F32 is a conspicuous aromatic residue on a mostly helical surface of the target, an ABC transporter ATP-binding protein from Enterobacterales. Together with V26, L43, M46 and A47 it forms a hydrophobic patch, flanked by the polar H36 and Q40 at one end and the acidic E50 and E54 at the other.

Target sequence, possibly a single domain of the protein: MQRELEQLPQLLEDLEAKLEALQTQVADASFFSQPHEQTQKVLADMAAAEQELEQAFERWEYLEALKNGG

Starting binder, a nanobody (VHH): QVQLQESGGGLVQAGGSLRLSCAASGNISSIQIMGWYRQAPGKEREFVAAIFRSGFLLYADSVKGRFTISRDNAKNTVYLQMNSLKPEDTAVYYCASSLEDYWGQGTQVTVSS

All structures and effects on binding described here are inferred by computation, not observed. Residues are numbered sequentially along each chain, not by an antibody scheme.

In the starting model, binder F52, F56 and L58 of CDR2 cover the hydrophobic patch, along with framework F47 and L99 of CDR3. Binder R53 and S54 meet the acidic end, and binder E100 reaches target H36. Each mutant is built from the best binder so far, called the reference, and compared with it.

## Mutant 1: positions 32 and 58

With Q to R at position 32 and L to V at position 58, predicted affinity is higher. In CDR1, the glutamine only rests against target Q51, whereas arginine also hydrogen-bonds to it and reaches target A47. In CDR2, valine keeps the leucine's partners, target V26, F32 and L43.

Binder F47 and F52 now reach target L43 too, and binder Y37 meets target Q40. The shorter valine may let this face settle closer, although the two mutations cannot be separated here. Both enter the reference.

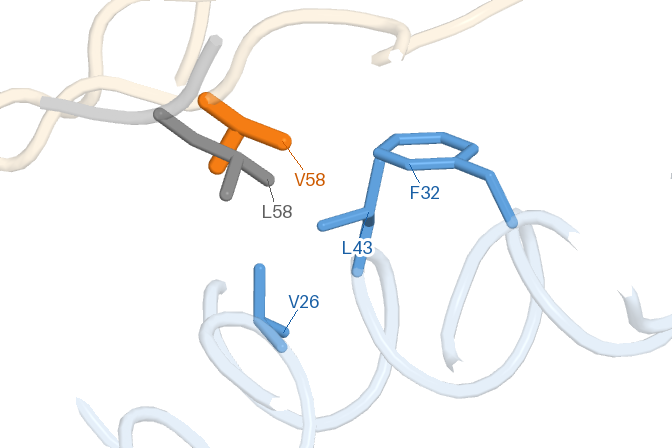
L to V at position 58 beside target V26, F32 and L43, with the old side chain gray, the new one orange and target residues blue. These views use one predicted model apiece and draw its polar contacts as dashes; the text goes by what most predictions agree on, which may be fewer bonds.

## Mutant 2: positions 53 and 58

Combining R to E at position 53 with V to L at position 58 gives a mutant that ranks far lower. It cannot be placed reliably on the target, so its contacts are unknown. Binder R53 forms a salt bridge with target E54 in the reference, and a glutamate would probably be repelled there. The returning leucine may add to the loss.

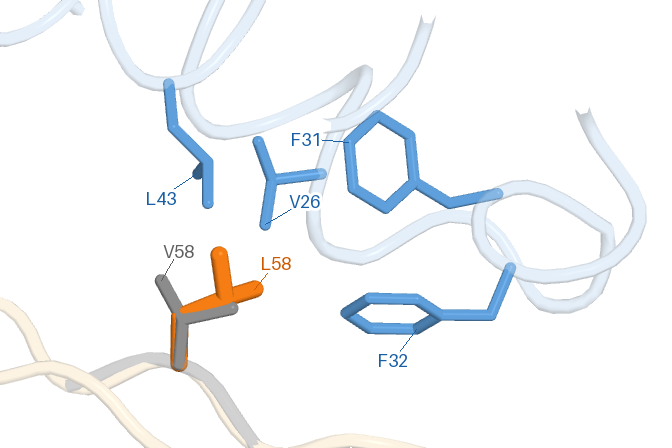
V to L at position 58, overlaid on the earlier design's pose, with target V26, F31, F32 and L43.

## Mutant 3: position 54

After S to P at position 54, predicted affinity is far lower. The CDR2 serine hydrogen-bonds to target E50, and the mutant has no dependable binding geometry. Proline lacks both a hydroxyl and a backbone NH and restricts the backbone, so it plausibly removes the bond and distorts the loop.

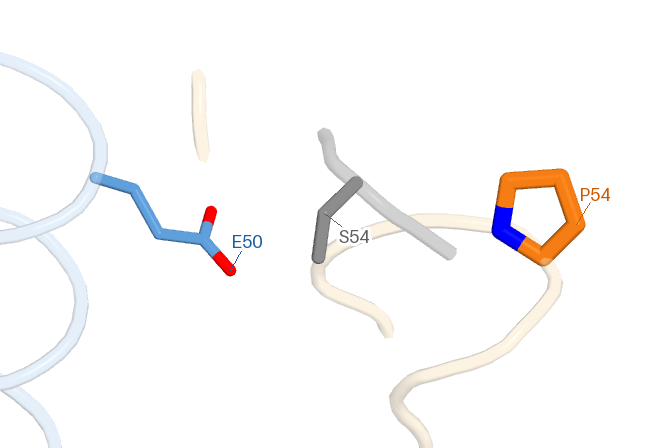
S to P at position 54, superimposed on the earlier design's pose near target E50.

## Mutant 4: positions 53 and 99

The mutant carrying R to K at position 53 and L to Q at position 99 ranks lower. In the reference, the arginine pairs with target E54 and the leucine lies against target A44. The mutant's placement is too uncertain to compare. Lysine preserves the charge, so the likelier cost is a polar amide on a nonpolar spot, but that remains an inference.

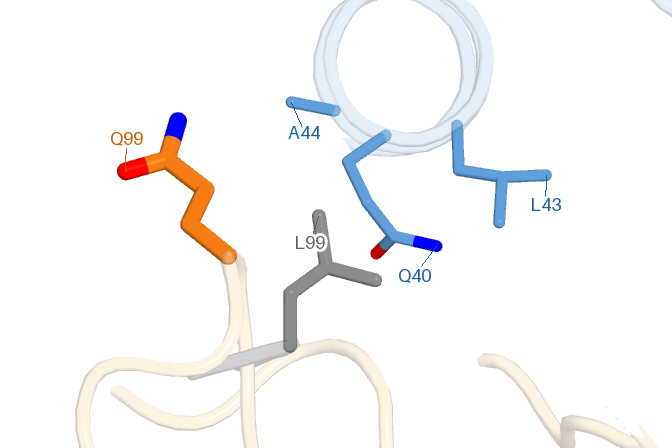
L to Q at position 99, with target Q40, L43 and A44.

## Mutant 5: positions 52 and 59

F to R at position 52 and Y to E at position 59 together give much lower predicted affinity. No well-defined complex emerges. Binder F52 sits centrally, over target L43, M46, A47 and E50, while binder Y59 only grazes target F32. Putting a charge in place of the central ring is probably the greater disturbance.

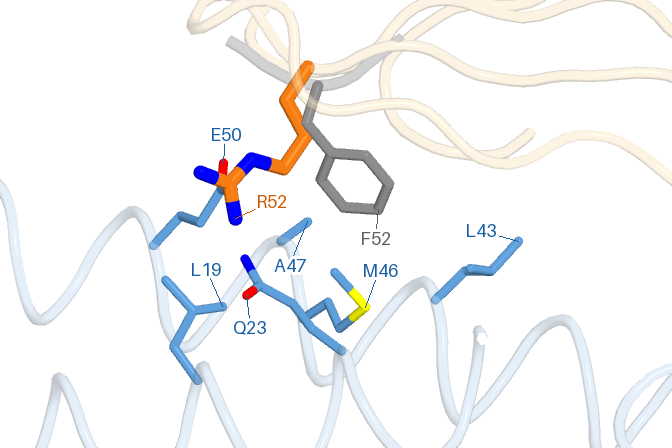
F to R at position 52, overlaid on the earlier design's pose, with target L19, Q23, L43, M46, A47 and E50.

## Mutant 6: position 98

With S to N at position 98 alone, the design ranks higher. Neither side chain at this CDR3 position makes a consistent contact with the target, so the contacts do not explain the gain. N98 is carried forward in the new reference.

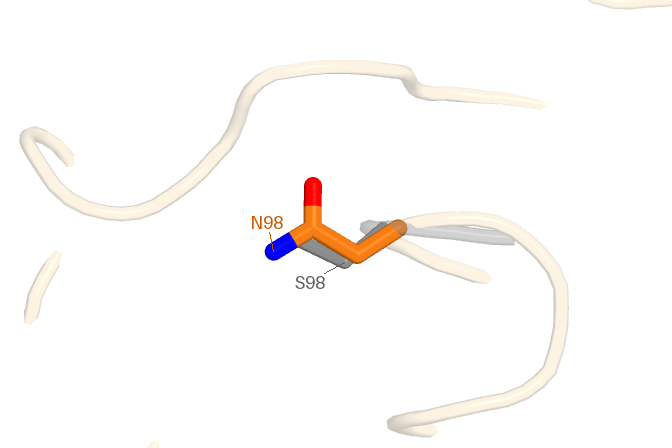
S to N at position 98, with no target residue near enough to draw.

## Mutant 7: positions 32 and 58

When R to Y at position 32 is paired with V to L at position 58, predicted affinity is far lower. Tyrosine still leans on target Q51 but loses the arginine's hydrogen bond to it and its contact with target A47. Leucine touches the same residues as valine, yet binder F52 parts from target L43 and binder D61 from target F32. This fits the idea that extra bulk at position 58 holds the surfaces apart, though either mutation could be responsible.

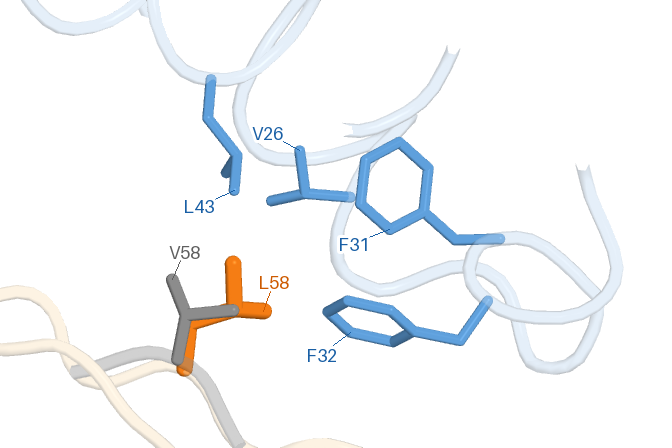
V to L at position 58, among target V26, F31, F32 and L43.

## Mutant 8: position 54

The mutation S to Y at position 54 ranks far lower than the reference. Tyrosine lies against target L19 and E50 and hydrogen-bonds to target Q23, but the serine's hydrogen bond to target E50 is gone. The added contacts apparently do not compensate, which suggests that a small donor suits this spot.

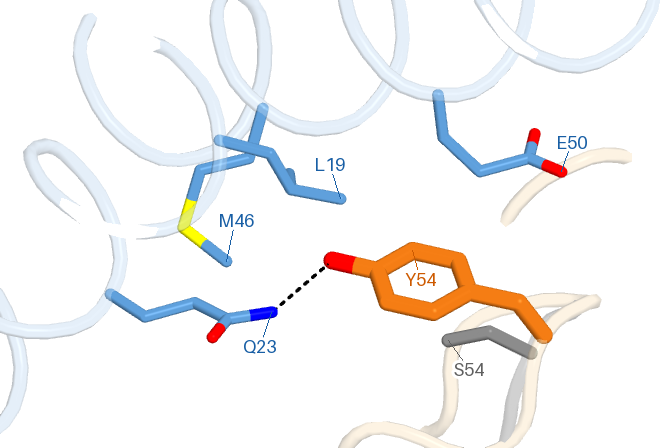
S to Y at position 54, with target L19, Q23, M46 and E50.

## Mutant 9: positions 32 and 59

R to Q at position 32 with Y to W at position 59 leaves predicted affinity about the same. Glutamine keeps contact with target A47 and Q51 and trades the arginine's hydrogen bond to Q51 for bonds to target E50 and E54. Tryptophan, like tyrosine, merely brushes target F32. Position 32 thus seems able to use either flexible hydrogen-bonding side chain. The reference stays as it is.

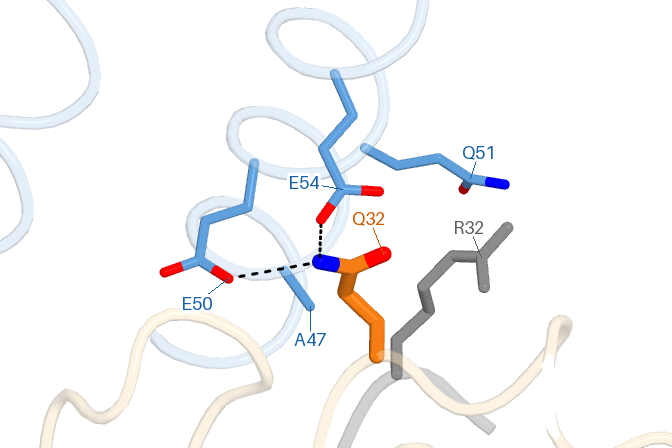
R to Q at position 32, facing target A47, E50, Q51 and E54.

## Mutant 10: positions 53 and 100

With R to Y at position 53 and E to Q at position 100, the binder ranks lower. In this reference the arginine only skims target E50 and E54, as does the tyrosine. Glutamine loses the glutamate's hydrogen bond to target H36 and makes just faint contact with target H36 and Q40. The lost bond or the lost positive charge near the acidic end could explain the drop, which occurs despite a new salt bridge from binder R32 to target E54.

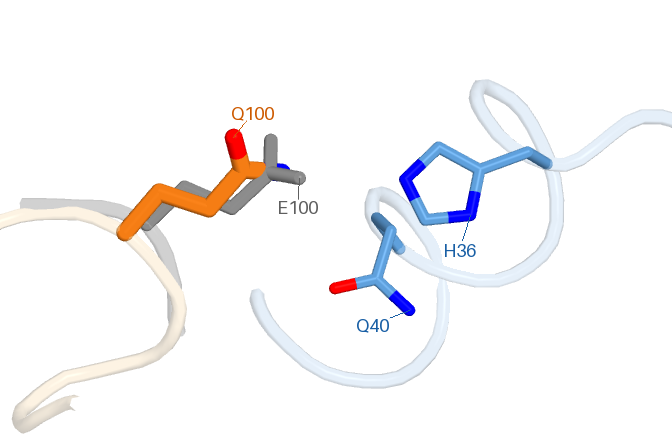
E to Q at position 100, near target H36 and Q40.

## Mutant 11: positions 53 and 56

R to K at position 53 and F to Y at position 56 give higher predicted affinity. Lysine forms a salt bridge with target E54, which the reference's arginine hardly reaches. Tyrosine keeps the phenylalanine's contacts with target Q23 and M46, and its hydroxyl may suit this partly polar edge. The salt bridge is the visible difference, but neither mutation is tested alone. Both pass into the reference.

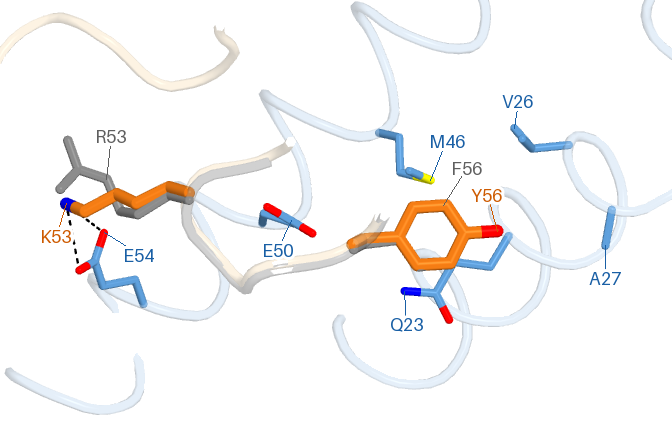
F to Y at position 56 and R to K at position 53, with target Q23, V26, A27, M46, E50 and E54.

## Mutant 12: positions 33 and 52

The pairing of I to T at position 33 with F to E at position 52 ranks far lower. In the reference, binder I33 of CDR1 touches target A47, which binder F52 also covers. The mutant yields no trustworthy placement. Both mutations remove hydrophobic surface, and the glutamate would probably sit unfavorably close to target E50.

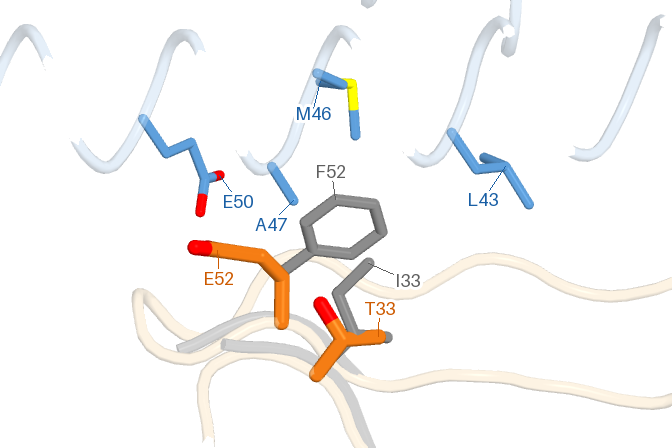
F to E at position 52 and I to T at position 33, overlaid on the earlier design's pose, with target L43, M46, A47 and E50.

## Mutant 13: positions 52 and 59

With F to D at position 52 and Y to P at position 59, predicted affinity is much lower. Again the complex is too uncertain to read. A short, charged aspartate is unlikely to replace a ring spread over target L43, M46 and A47. Binder Y59 has little contact to lose, but proline could disturb the strand it lies in.

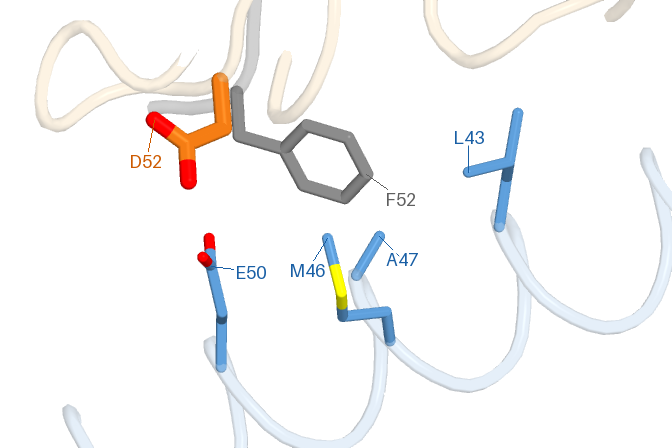
F to D at position 52, superimposed on the earlier design's pose, with target L43, M46, A47 and E50.

## Mutant 14: position 99

Changing L to V at position 99 leaves the ranking essentially unchanged. Valine retains the contacts with target L43 and A44 and adds target Q40. Elsewhere, binder F47 gains target Q40 while binder Y56 loses target Q23. Either aliphatic side chain appears adequate, and the reference keeps leucine.

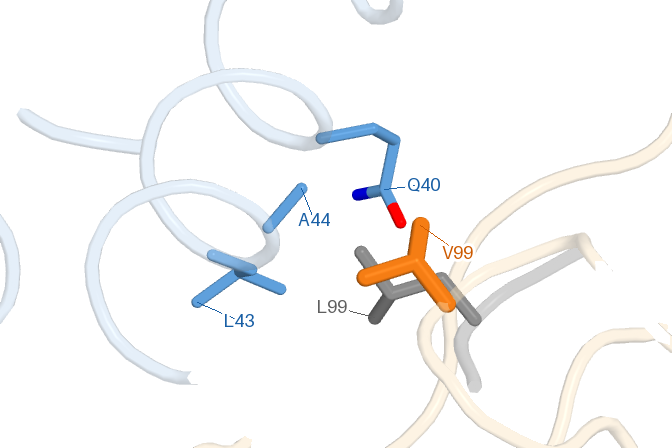
L to V at position 99, beside target Q40, L43 and A44.

## Mutant 15: position 100

For E to D at position 100, predicted affinity is lower. Glutamate hydrogen-bonds to target H36, whereas aspartate finds no consistent partner. The charge is the same, so the loss probably comes from a side chain that is one methylene too short.

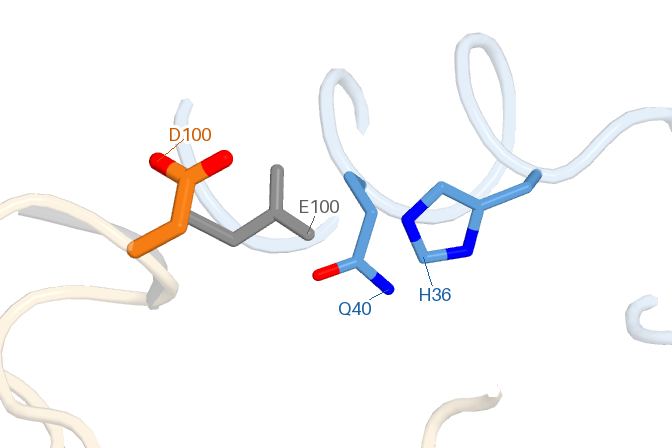
E to D at position 100, with target H36 and Q40.

## Mutant 16: position 54

The mutant with S to H at position 54 ranks lower. Histidine hydrogen-bonds to target E50 as serine does, and adds both packing and a backbone hydrogen bond with that residue. The contacts therefore do not account for the drop. One possibility, consistent with the tyrosine result, is that a ring is awkward to accommodate in this loop.

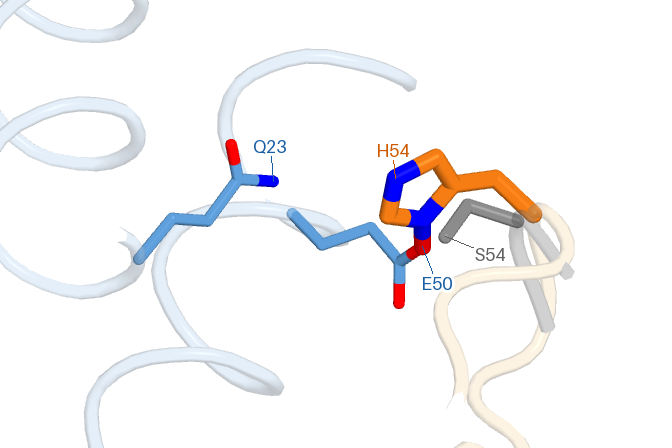
S to H at position 54, near target Q23 and E50.

## Mutant 17: positions 52 and 100

Together, F to L at position 52 and E to T at position 100 give far lower predicted affinity. Leucine still touches target M46 and E50 but no longer reaches target L43 or A47. Threonine loses the hydrogen bond to target H36 and gains no lasting contact. Both losses probably contribute, and hydrophobicity alone may not be enough at position 52.

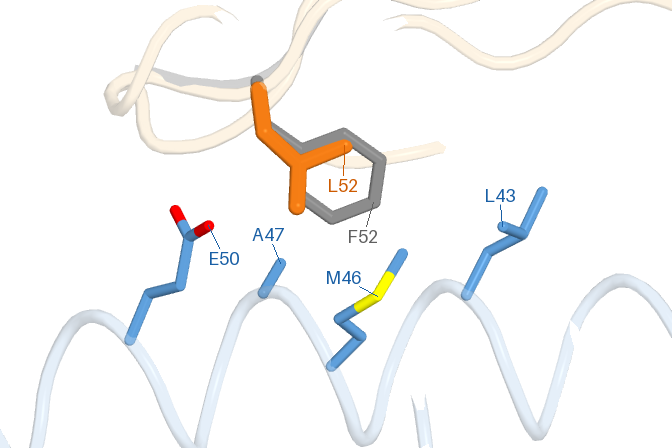
F to L at position 52, with target L43, M46, A47 and E50.

## The resulting design

The best design is mutant 11, which ranks far higher than the start. It carries Q to R at position 32, R to K at position 53, F to Y at position 56, L to V at position 58 and S to N at position 98. Its interface is predicted with moderate confidence.

Final sequence: QVQLQESGGGLVQAGGSLRLSCAASGNISSIRIMGWYRQAPGKEREFVAAIFKSGYLVYADSVKGRFTISRDNAKNTVYLQMNSLKPEDTAVYYCASNLEDYWGQGTQVTVSS

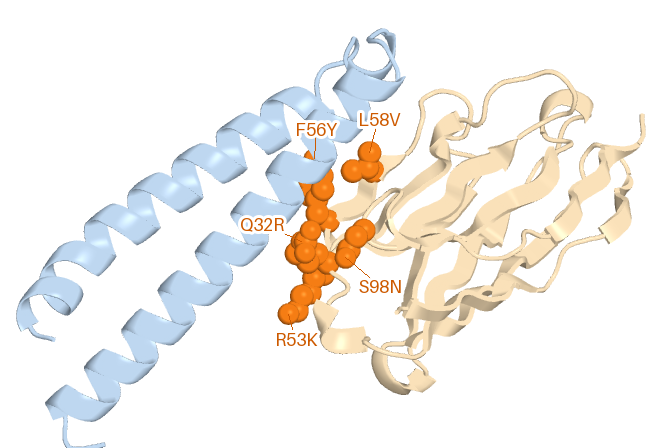
The whole final complex, with the target pale blue, the binder pale orange and side chains that differ from the start as orange spheres.

## What the target wants

The predictions favor a hydrophobic center built on binder F52, whose ring spans target L43, M46, A47 and E50. Around it they favor valine over leucine at binder position 58, against target V26, F32 and L43. Both preferences rest on paired mutations. An aromatic ring at binder position 56 and either leucine or valine at 99 complete the cover, supported by binder I33 and framework Y37 and F47.

At the edges, the favored binder has a positive side chain at position 53 for target E54, a small serine at 54 for target E50, and a full-length glutamate at 100 for target H36. Arginine or glutamine appears to serve at binder position 32, and asparagine at 98 helps for reasons the contacts do not show.

The predictions disfavor designs with a charged or smaller residue at binder position 52, an acid at 53, proline or a bulky ring at 54, glutamine at 99, or a shorter or neutral side chain at 100.